# Mutating a nanobody against an actinomycete carrier domain-containing protein

The target is a carrier domain-containing protein from Actinomycetes: MTSSTRQSAEELLDLLTTEFGATEGSTAETPFDMMEFDSLVLVEVAVELSRRFGTEVPHEEVQEAGNVTGTVELLKSKGVAV

The starting nanobody, numbered sequentially along its chain: QVQLVESGGGLVQVGGSLRLSCVVSGSFFSFYIVGWYRQAPGKRREMVADITGNGITNYAGSVKGRFTISRDNAKKTSYLQMNNVKPEDTGVYYCRLEGRTDYWGQGTQVTVSS

The predicted pose of the binder on its target:
């Protein structure tokens, strides 16, 4: 994991904890279901990421990414400067 | 806690330039749309400019071509470069992080003198 990816993953984890109710003690590697995220929360996360970056982030791809670190890599693959 | 602190305000002559900064702490800055707003006495707070996490910008018509918004995600900072300022640019300038709950700074005063 690159230095940039680690920083962005920490920021995304903070977002999920603060705005989406991720379980305290979660890390960037914690699977989303261990954060107590159901499919509706993942849809909401995907919608917000799409809006905040102006690019399509389908919830199926967030689910496949599996955790915060994977989601940062997904965003990078879409050209988001994270 | 998310905190936003604006700085760089002050007195500037008509036609002059000023650069405002908004430093954000305790947040996931890169994942937020950052906005700059201003409020003159007796007027509503109005949007000046905003910028997405990946740098897509939008400007109010009254400042387009004169103001430039930017961000440095590594420093958790947004800048508003104000060029060719006019008396109507006088007001308190606020930065905003747009989220499920909006976060606002306390504002910095800009006064354009002739």
């Amino acid at each position: 994991m690159t230095s940039s990816t680690r920083q962005s993953a920490e920021e995304l984890l903070d977002l999920l904890t603060t705005e989406f109710g991720a379980t305290e003690g979660s890390t960037a590697e914690t699977p989303f279901d261990m954060m107590e995220f159901d499919s509706l929360v993942l849809v909401e996360v995907a919608v917000e990421l799409s809006r905040r970056f102006g690019t399509e982030v389908p919830h199926e791809e967030v689910q496949e990414a599996g955790n915060v670190t994977g989601t940062v890599e997904l965003l990078k693959s879409k050209g988001v400067a994270v | 806690q998310v905190q936003l602190v604006e700085s760089g305000g002050g007195l500037v002559q008509v036609g002059g330039s000023l650069r405002l900064s908004c430093v954000v702490s305790g947040s996931f800055f890169s994942f937020y749309i950052v906005g700059w707003y201003r409020q003159a006495p007796g007027k509503r707070r109005e949007m000046v400019a905003d910028i997405t996490g990946n740098g897509i910008t939008n400007y109010a018509g009254s400042v387009k071509g004169r103001f430039t918004i930017s961000r440095d995600n590594a420093k958790k900072t947004s800048y508003l470069q104000m060029n060719n300022v006019k008396p109507e640019d006088t007001g308190v300038y606020y930065c905003r992080l747009e989220g499920r709950t909006d976060y606002w700074g306390q504002g910095t005063q800009v006064t354009v003198s002739s």

All structures and effects described here are computed predictions, and no binding has been measured.

## 1. S30G+Y103K

How would you characterise the binding outcome of S30G+Y103K, with the starting nanobody as the template?

Prediction: Greatly impaired binding.

In the template, CDR1 Ser30 hydrogen-bonds to target Glu11 through both side chain and backbone, while CDR3 Tyr103 only grazes target Thr18 and Glu19. Glycine removes a hydroxyl and may loosen the loop. The design has no reliable docking, and the mutations cannot be judged separately.

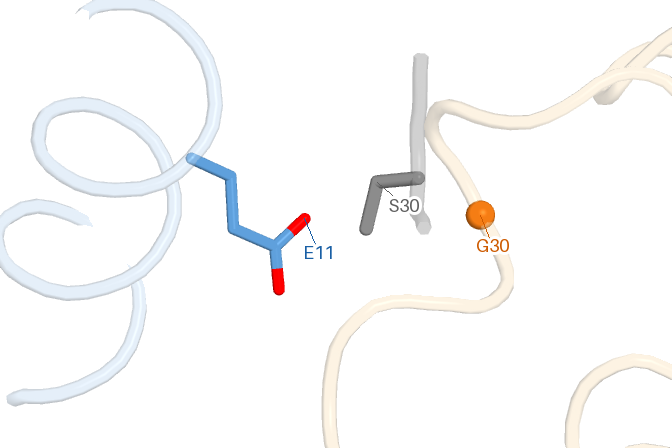
S30G near target Glu11, with the old side chain in gray, the new in orange and target residues in blue. Dashes in these pictures mark polar contacts in a single prediction; the text counts only contacts that most of the models share.

## 2. T52Y+E98W

Is T52Y+E98W a neutral change as far as binding goes?

Prediction: No, it is highly detrimental.

The nanobody's CDR2 Thr52 lightly touches target Arg52, and its CDR3 Glu98 forms a salt bridge with target Arg51. Tryptophan cannot supply that negative charge, and either new ring could crowd the interface. The binding mode becomes uncertain, and the template stays.

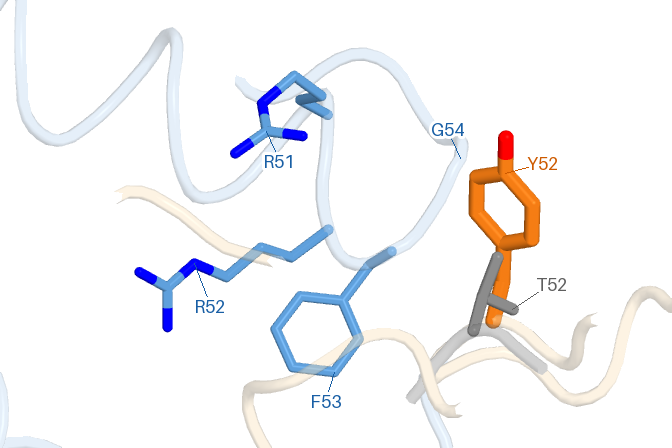
T52Y beside target Arg51, Arg52, Phe53 and Gly54.

## 3. F31R

What is the binding consequence of F31R?

Prediction: Sharply reduced binding.

CDR1 Phe31 sits against target Glu11 and a hydrophobic pocket formed by Leu12, Leu15, Leu49, Phe53 and Leu75, while its backbone hydrogen-bonds to target Arg52. Burying arginine's charge among these nonpolar side chains is probably costly. No dependable complex emerges, and the mutation is dropped.

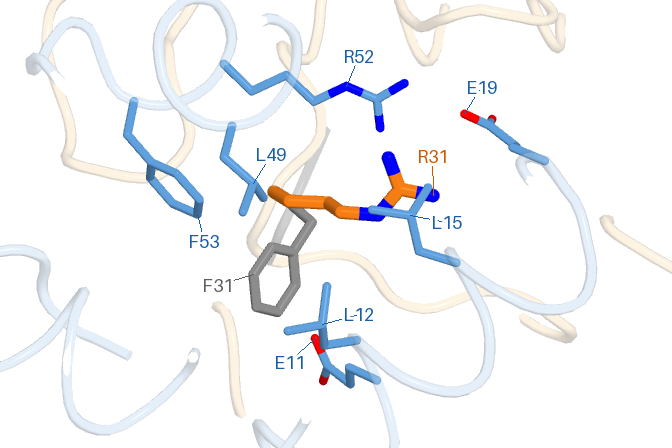
F31R, overlaid on the template's pose, among target Leu12, Leu15, Leu49 and Phe53.

## 4. N54I

Would N54I hurt the nanobody's grip on the target?

Prediction: Yes, it would weaken binding severely.

CDR2 Asn54 rests against target Phe53 and hydrogen-bonds to its backbone. Isoleucine offers nonpolar surface but has no side-chain group to make that bond. The design cannot be placed with confidence, which suggests that packing alone is insufficient here. Asn54 is kept.

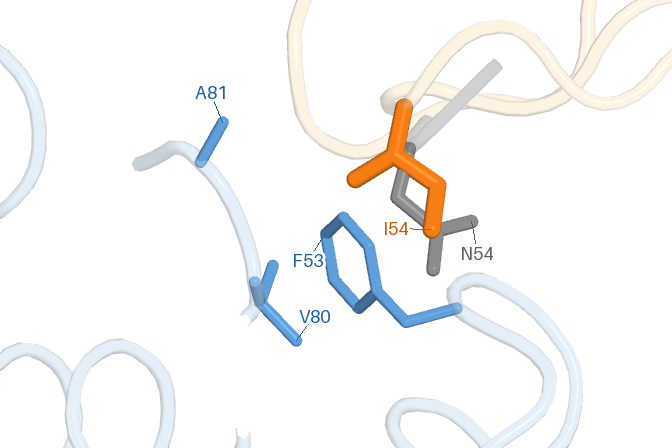
N54I near target Phe53, Val80 and Ala81.

## 5. F29W+G53K

Does F29W+G53K reduce binding to the target?

Prediction: Yes, it reduces it.

CDR1 Phe29 only brushes target Glu11, whereas CDR2 Gly53 makes a backbone-to-backbone hydrogen bond with target Arg52. Lysine may obstruct that close approach, and it brings positive charge near an arginine. The larger ring at position 29 could also contribute. The docking is unresolved, and neither mutation is adopted.

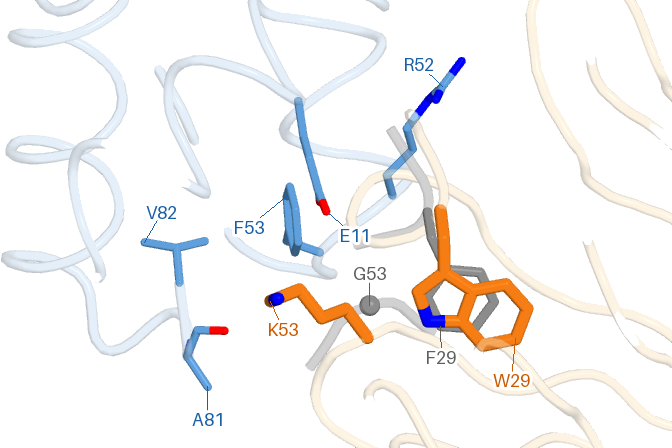
G53K and F29W with target Glu11, Arg52 and Phe53.

## 6. F28P+R100P

How does F28P+R100P affect the bound state?

Prediction: The bound state is strongly destabilised.

CDR1 Phe28 lies against target Glu11, Asp14 and Thr18. CDR3 Arg100 contacts target Glu19 and Phe20 and hydrogen-bonds to the Glu19 backbone. Proline cannot donate that bond, and it restricts the backbone in both loops. With no trustworthy pose and two mutations at once, the cause remains open. The template stands.

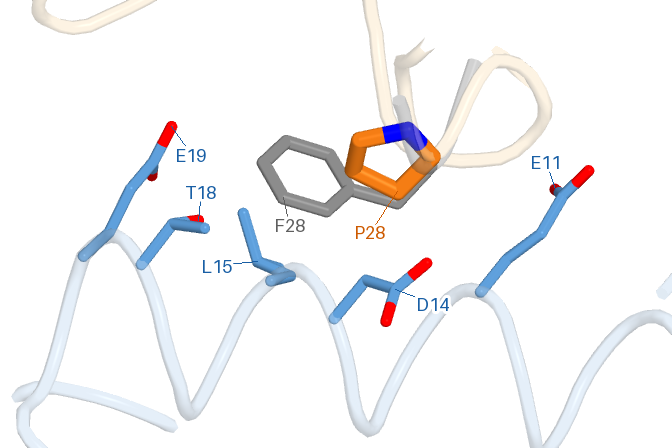
F28P near target Glu11, Asp14, Leu15 and Thr18.

## 7. F31Y

How would you characterise the binding outcome of F31Y?

Prediction: Essentially unchanged binding.

The nanobody's Tyr31 keeps the pocket contacts of Phe31, reaches target Ser8 and Val82, and hydrogen-bonds to both the side chain and backbone of Ser8. Meanwhile, nanobody Phe28 loses its packing against target Glu11. The new bonds may only repay the cost of taking a hydroxyl out of water. The template keeps Phe31.

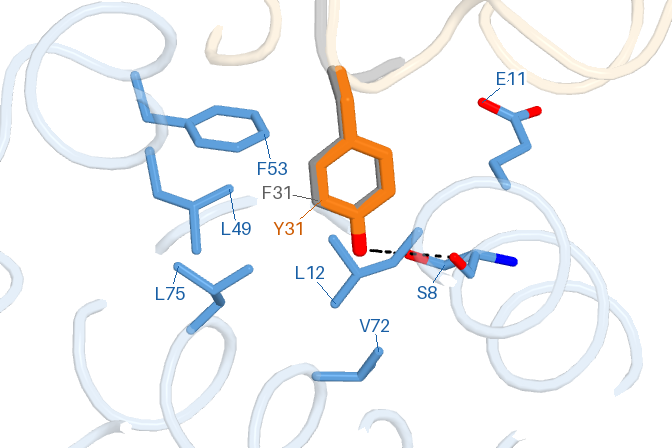
F31Y among target Ser8, Leu12, Leu49, Phe53 and Leu75.

## 8. S27F+N54L

Is S27F+N54L neutral for binding?

Prediction: No, it is very detrimental.

CDR1 Ser27 makes only glancing contact with target Glu11. Leucine at nanobody position 54, like isoleucine, cannot replace the side-chain hydrogen bond to the target's Phe53 backbone. The lack of a convincing complex echoes N54I, although Phe27 may share responsibility. Both mutations are discarded.

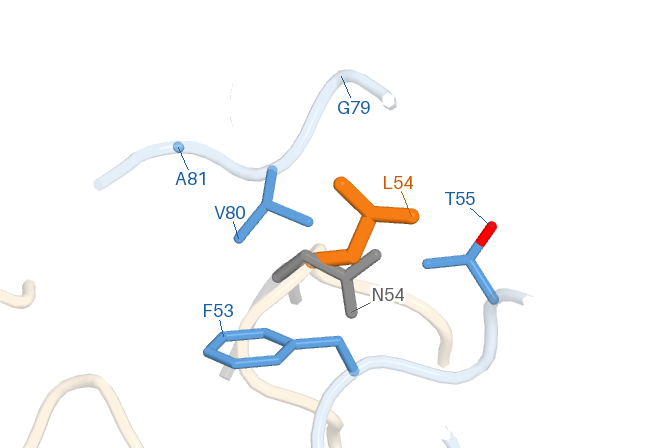
N54L beside target Phe53, Thr55, Val80 and Ala81.

## 9. I33Q

What does I33Q mean for binding to the target?

Prediction: Greatly reduced binding.

CDR1 Ile33 packs against target Arg52, whose side chain has a nonpolar stem beneath its charged tip. Glutamine is more polar and flexible, so it probably supports that stem less well or holds the loop less firmly. The design finds no well-defined docking, and Ile33 remains.

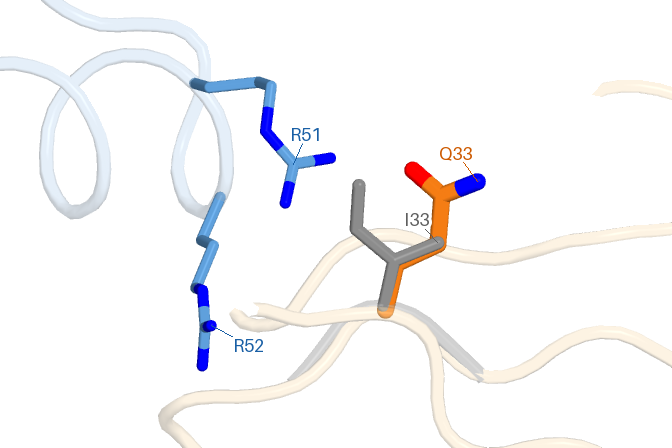
I33Q, superimposed on the template's pose, next to target Arg51 and Arg52.

## 10. G53Q

Would G53Q hurt the nanobody's hold on the target?

Prediction: Yes, it would weaken binding substantially.

Mutating nanobody Gly53 alone is enough to leave the pose uncertain. Glutamine is uncharged, so charge repulsion cannot explain both this result and the one with lysine. More likely, the backbone hydrogen bond to target Arg52 depends on glycine's small size or its freedom to adopt unusual backbone angles. Glycine stays.

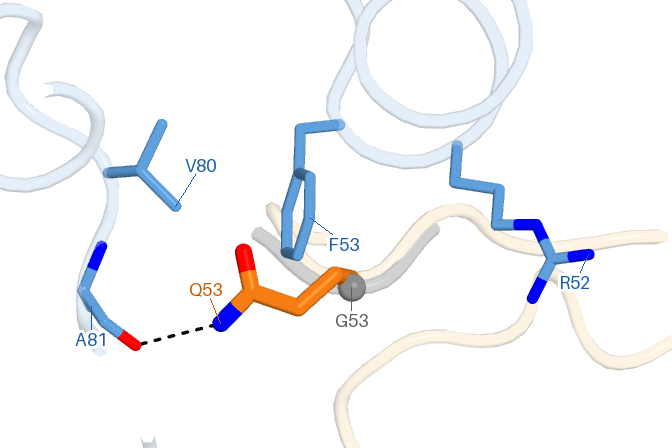
G53Q near target Arg52, Phe53, Val80 and Ala81.

## 11. Y103N

Does Y103N reduce binding to the target?

Prediction: No, binding holds.

The nanobody's Tyr103 only skims target Thr18 and Glu19, and Asn103 makes no persistent contact. Elsewhere, nanobody Phe31 gains packing with target Val82, while nanobody Tyr32 gains packing with target Arg52 but loses its hydrogen bond to Glu19. Position 103 appears peripheral. With no clear gain, the template is unchanged.

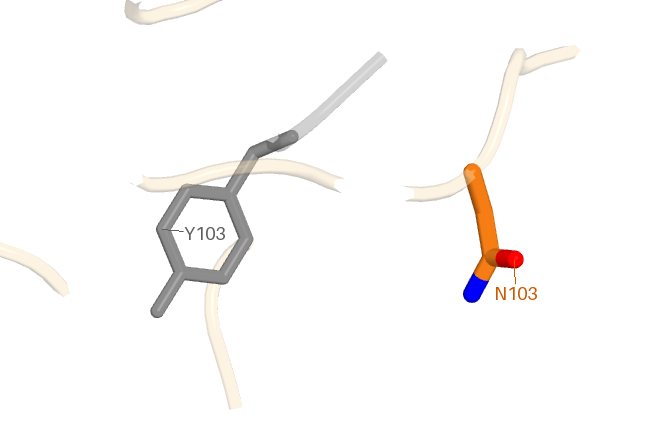
Y103N, with the earlier nanobody overlaid on the new pose and no target residue close enough to draw.

## 12. F28Y+S30G

How would you describe the impact of F28Y+S30G on the bound state?

Prediction: The bound state is greatly destabilised.

The nanobody gains a hydroxyl on the ring that meets target Glu11, Asp14 and Thr18, and loses the Ser30 hydroxyl that bonds to Glu11. No reliable arrangement results. Both designs containing Gly30 fare badly, which hints at an overly flexible CDR1, but neither isolates that mutation. The pair is set aside.

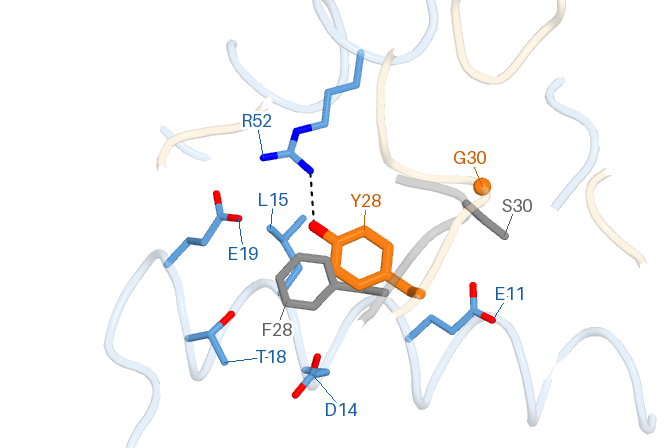
F28Y and S30G with target Glu11, Asp14, Leu15 and Thr18.

## 13. F28V+R100A

What is the binding outcome of F28V+R100A?

Prediction: Impaired binding.

Both nanobody side chains shrink. Valine offers less surface than Phe28 to the target helix around Glu11, and alanine lacks the reach of Arg100 towards target Glu19 and Phe20, along with its hydrogen-bonding tip. The docking is doubtful, and the loss cannot be assigned to either mutation. Neither is retained.

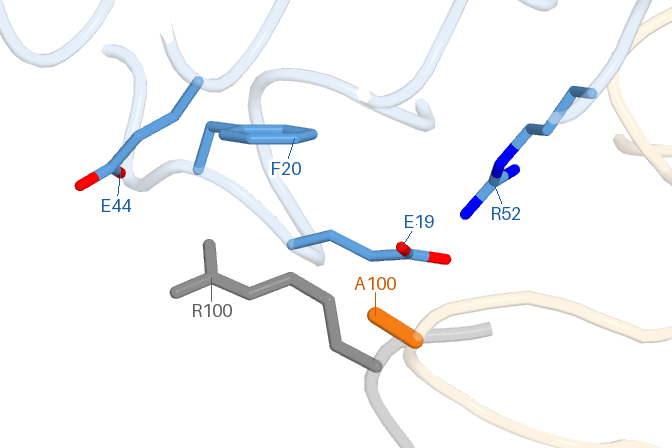
R100A near target Glu19, Phe20, Glu44 and Arg52.

## 14. E98Y

Is E98Y a neutral change for binding?

Prediction: No, it is detrimental.

This mutation alone removes the carboxylate with which nanobody Glu98 pairs with target Arg51. An aromatic ring can stack against arginine, but no credible pose supports that here. Together with the design containing Trp98, this suggests that an acidic side chain suits the site better than a bulky ring. Glu98 is kept.

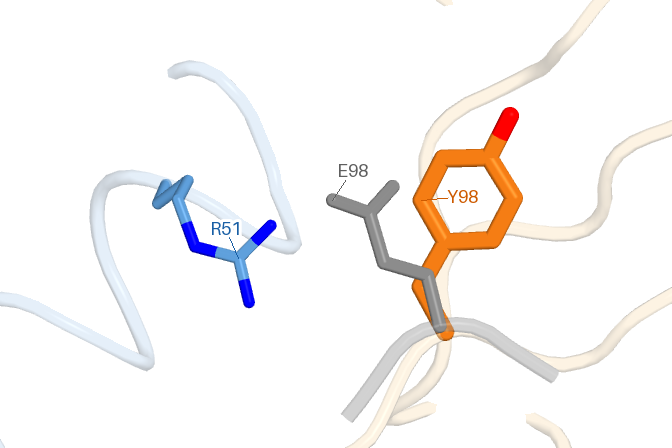
E98Y beside target Arg51.

## 15. I33W+N54S

How would you summarise the binding consequence of I33W+N54S?

Prediction: Markedly reduced binding.

Tryptophan is hydrophobic but far larger than nanobody Ile33, and may not fit against target Arg52. Serine is polar but shorter than nanobody Asn54, and may not reach the backbone of target Phe53. Either could account for the poorly defined complex. The starting nanobody remains the template.

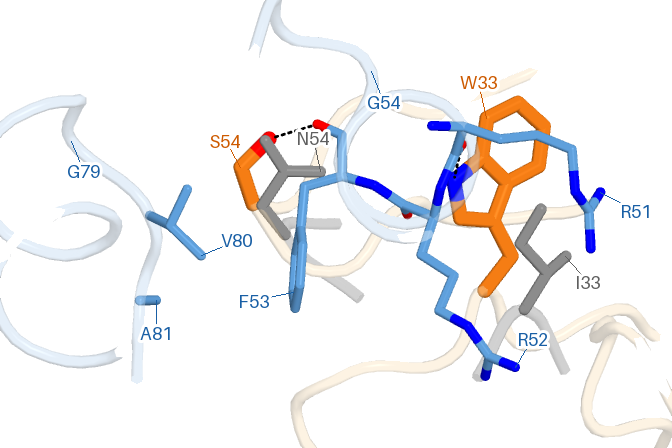
I33W and N54S with target Arg51, Arg52, Phe53 and Gly54.

## 16. F28P+Y32F

Would F28P+Y32F hurt the nanobody's grip on the target?

Prediction: No, it would improve it greatly.

In CDR1, Pro28 packs against target Glu11 and Leu15, where Phe28 met Glu11, Asp14 and Thr18. Tyr32 lay against target Leu15 and Glu19 and hydrogen-bonded to Glu19, whereas Phe32 only grazes these and Arg52. Nanobody Ser30 also loses its backbone hydrogen bond to Glu11.

These contacts do not explain the gain. Proline may stiffen the loop in a useful shape, but neither mutation is tested alone. Pro28 is evidently tolerated here, which casts suspicion on Pro100 in design 6. This design becomes the template.

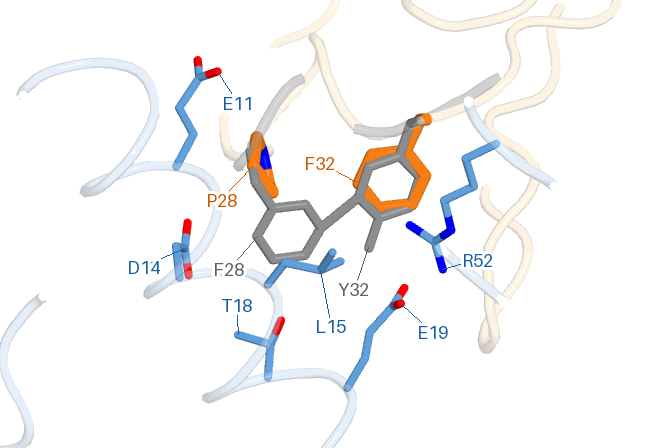
F28P and Y32F with target Glu11, Leu15, Glu19 and Arg52.

## 17. S30V

Does S30V reduce binding relative to the new template?

Prediction: No, it increases it.

The nanobody's Ser30 still hydrogen-bonds to target Glu11 through its side chain. Val30 gives that up and only lightly touches target Glu11, Phe53 and Ala81, so the bond is dispensable in this template. Such faint contacts say little about the gain, but branched valine may restrain the loop where glycine would loosen it. Val30 joins Pro28 and Phe32 in the template.

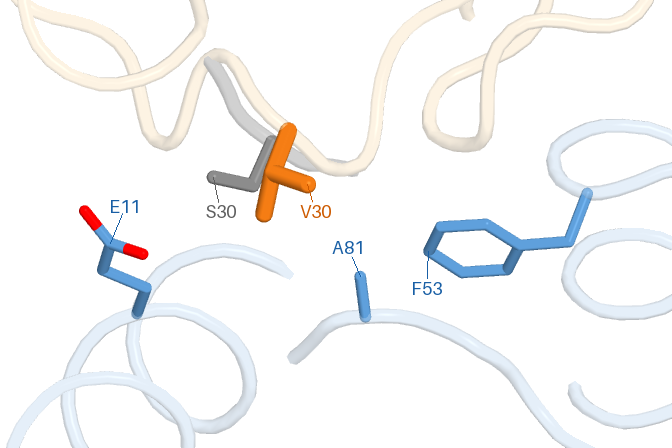
S30V near target Glu11, Phe53 and Ala81.

## 18. F31W

How would you characterise the impact of F31W on the bound state?

Prediction: The bound state is stabilised.

In this template, nanobody Phe31 contacts target Glu11, Leu12, Leu15, Leu49 and Phe53. Trp31 keeps these and the backbone bond to target Arg52, extends to Ser8, Leu75 and Val82, and hydrogen-bonds to Glu11. Elsewhere, nanobody Glu98 regains its salt bridge with target Arg51, Phe32 loses contact with target Leu15, and Arg100 loses a hydrogen bond from its own backbone to target Glu19.

Tyrosine reached the same target residues without benefit in the earlier template, so the advantage may lie in how fully the larger indole fills the pocket while its NH finds a partner. Trp31 enters the template.

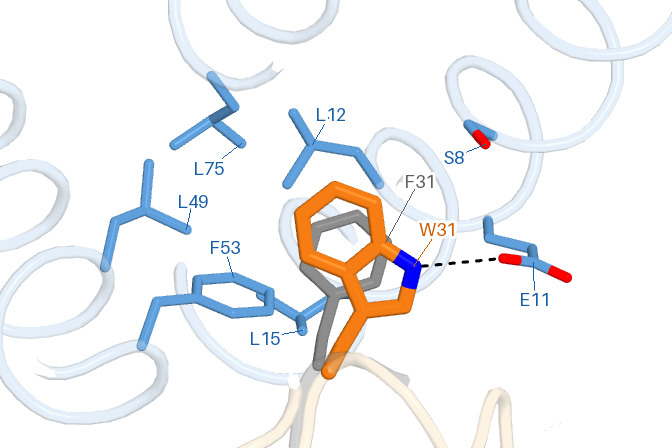
F31W among target Glu11, Leu12, Leu15, Leu49, Phe53 and Leu75.

## 19. R100Y

How would you describe the binding outcome of R100Y?

Prediction: Impaired binding.

The nanobody's Arg100 now forms a salt bridge with target Glu44, besides packing against Glu19 and Phe20 and hydrogen-bonding to the Glu19 backbone. Tyr100 retains only the packing against Glu19. This acidic patch seems to prefer a long, positively charged side chain, consistent with the designs containing proline or alanine here. Arg100 stays.

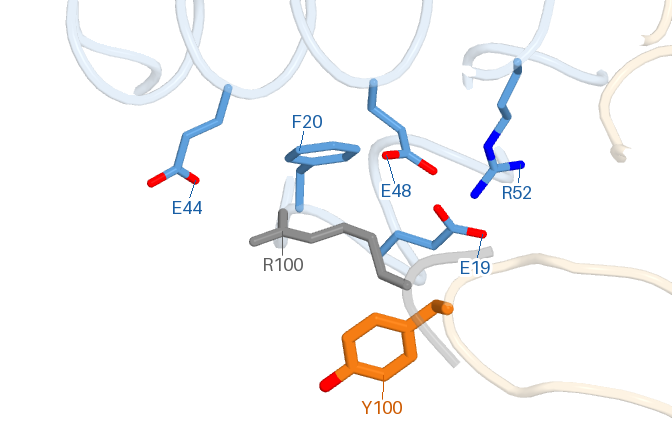
R100Y near target Glu19, Phe20, Glu44 and Glu48.

## What this target wants from a binder

The best design is design 18, carrying F28P+S30V+F31W+Y32F. It has a confidently modelled interface and is predicted to bind far better than the starting nanobody.

Its sequence is: QVQLVESGGGLVQVGGSLRLSCVVSGSPFVWFIVGWYRQAPGKRREMVADITGNGITNYAGSVKGRFTISRDNAKKTSYLQMNNVKPEDTGVYYCRLEGRTDYWGQGTQVTVSS

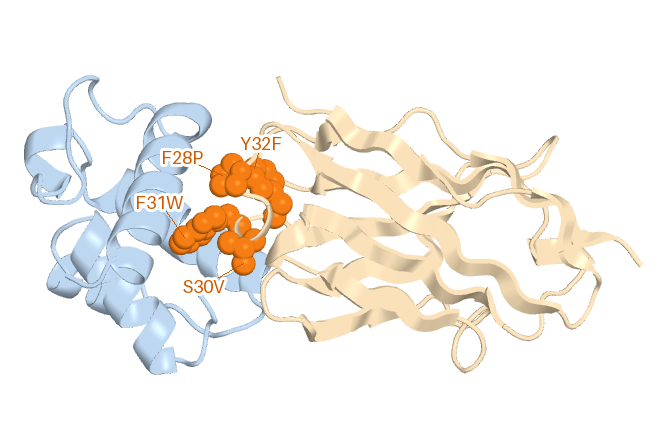
The final complex, with the target in pale blue, the nanobody in pale orange and the mutated side chains as orange spheres.

The predictions favor a large aromatic anchor at nanobody position 31, with tryptophan the best tested, in the pocket lined by target Leu12, Leu15, Leu49, Phe53 and Leu75. Around it, they favor nonpolar CDR1 residues: Val30, and Pro28 with Phe32 as a pair.

Along target Arg51 to Gly54, they favor the compact hydrophobic Ile33 against the arginines, Gly53 for the backbone bond to Arg52, and the Asn54 amide for the bond to the Phe53 backbone. Nanobody Thr52 and Ile56 add packing along this stretch. In CDR3, they favor complementary charges, with Glu98 facing target Arg51 and Arg100 facing target Glu19 and Glu44.

They disfavor a positive charge in the hydrophobic pocket, glutamine at position 33, long side chains at 53, purely nonpolar ones at 54, and aromatic rings in place of either CDR3 charge. Glycine at 30 is also suspect, though it is tested only alongside other mutations.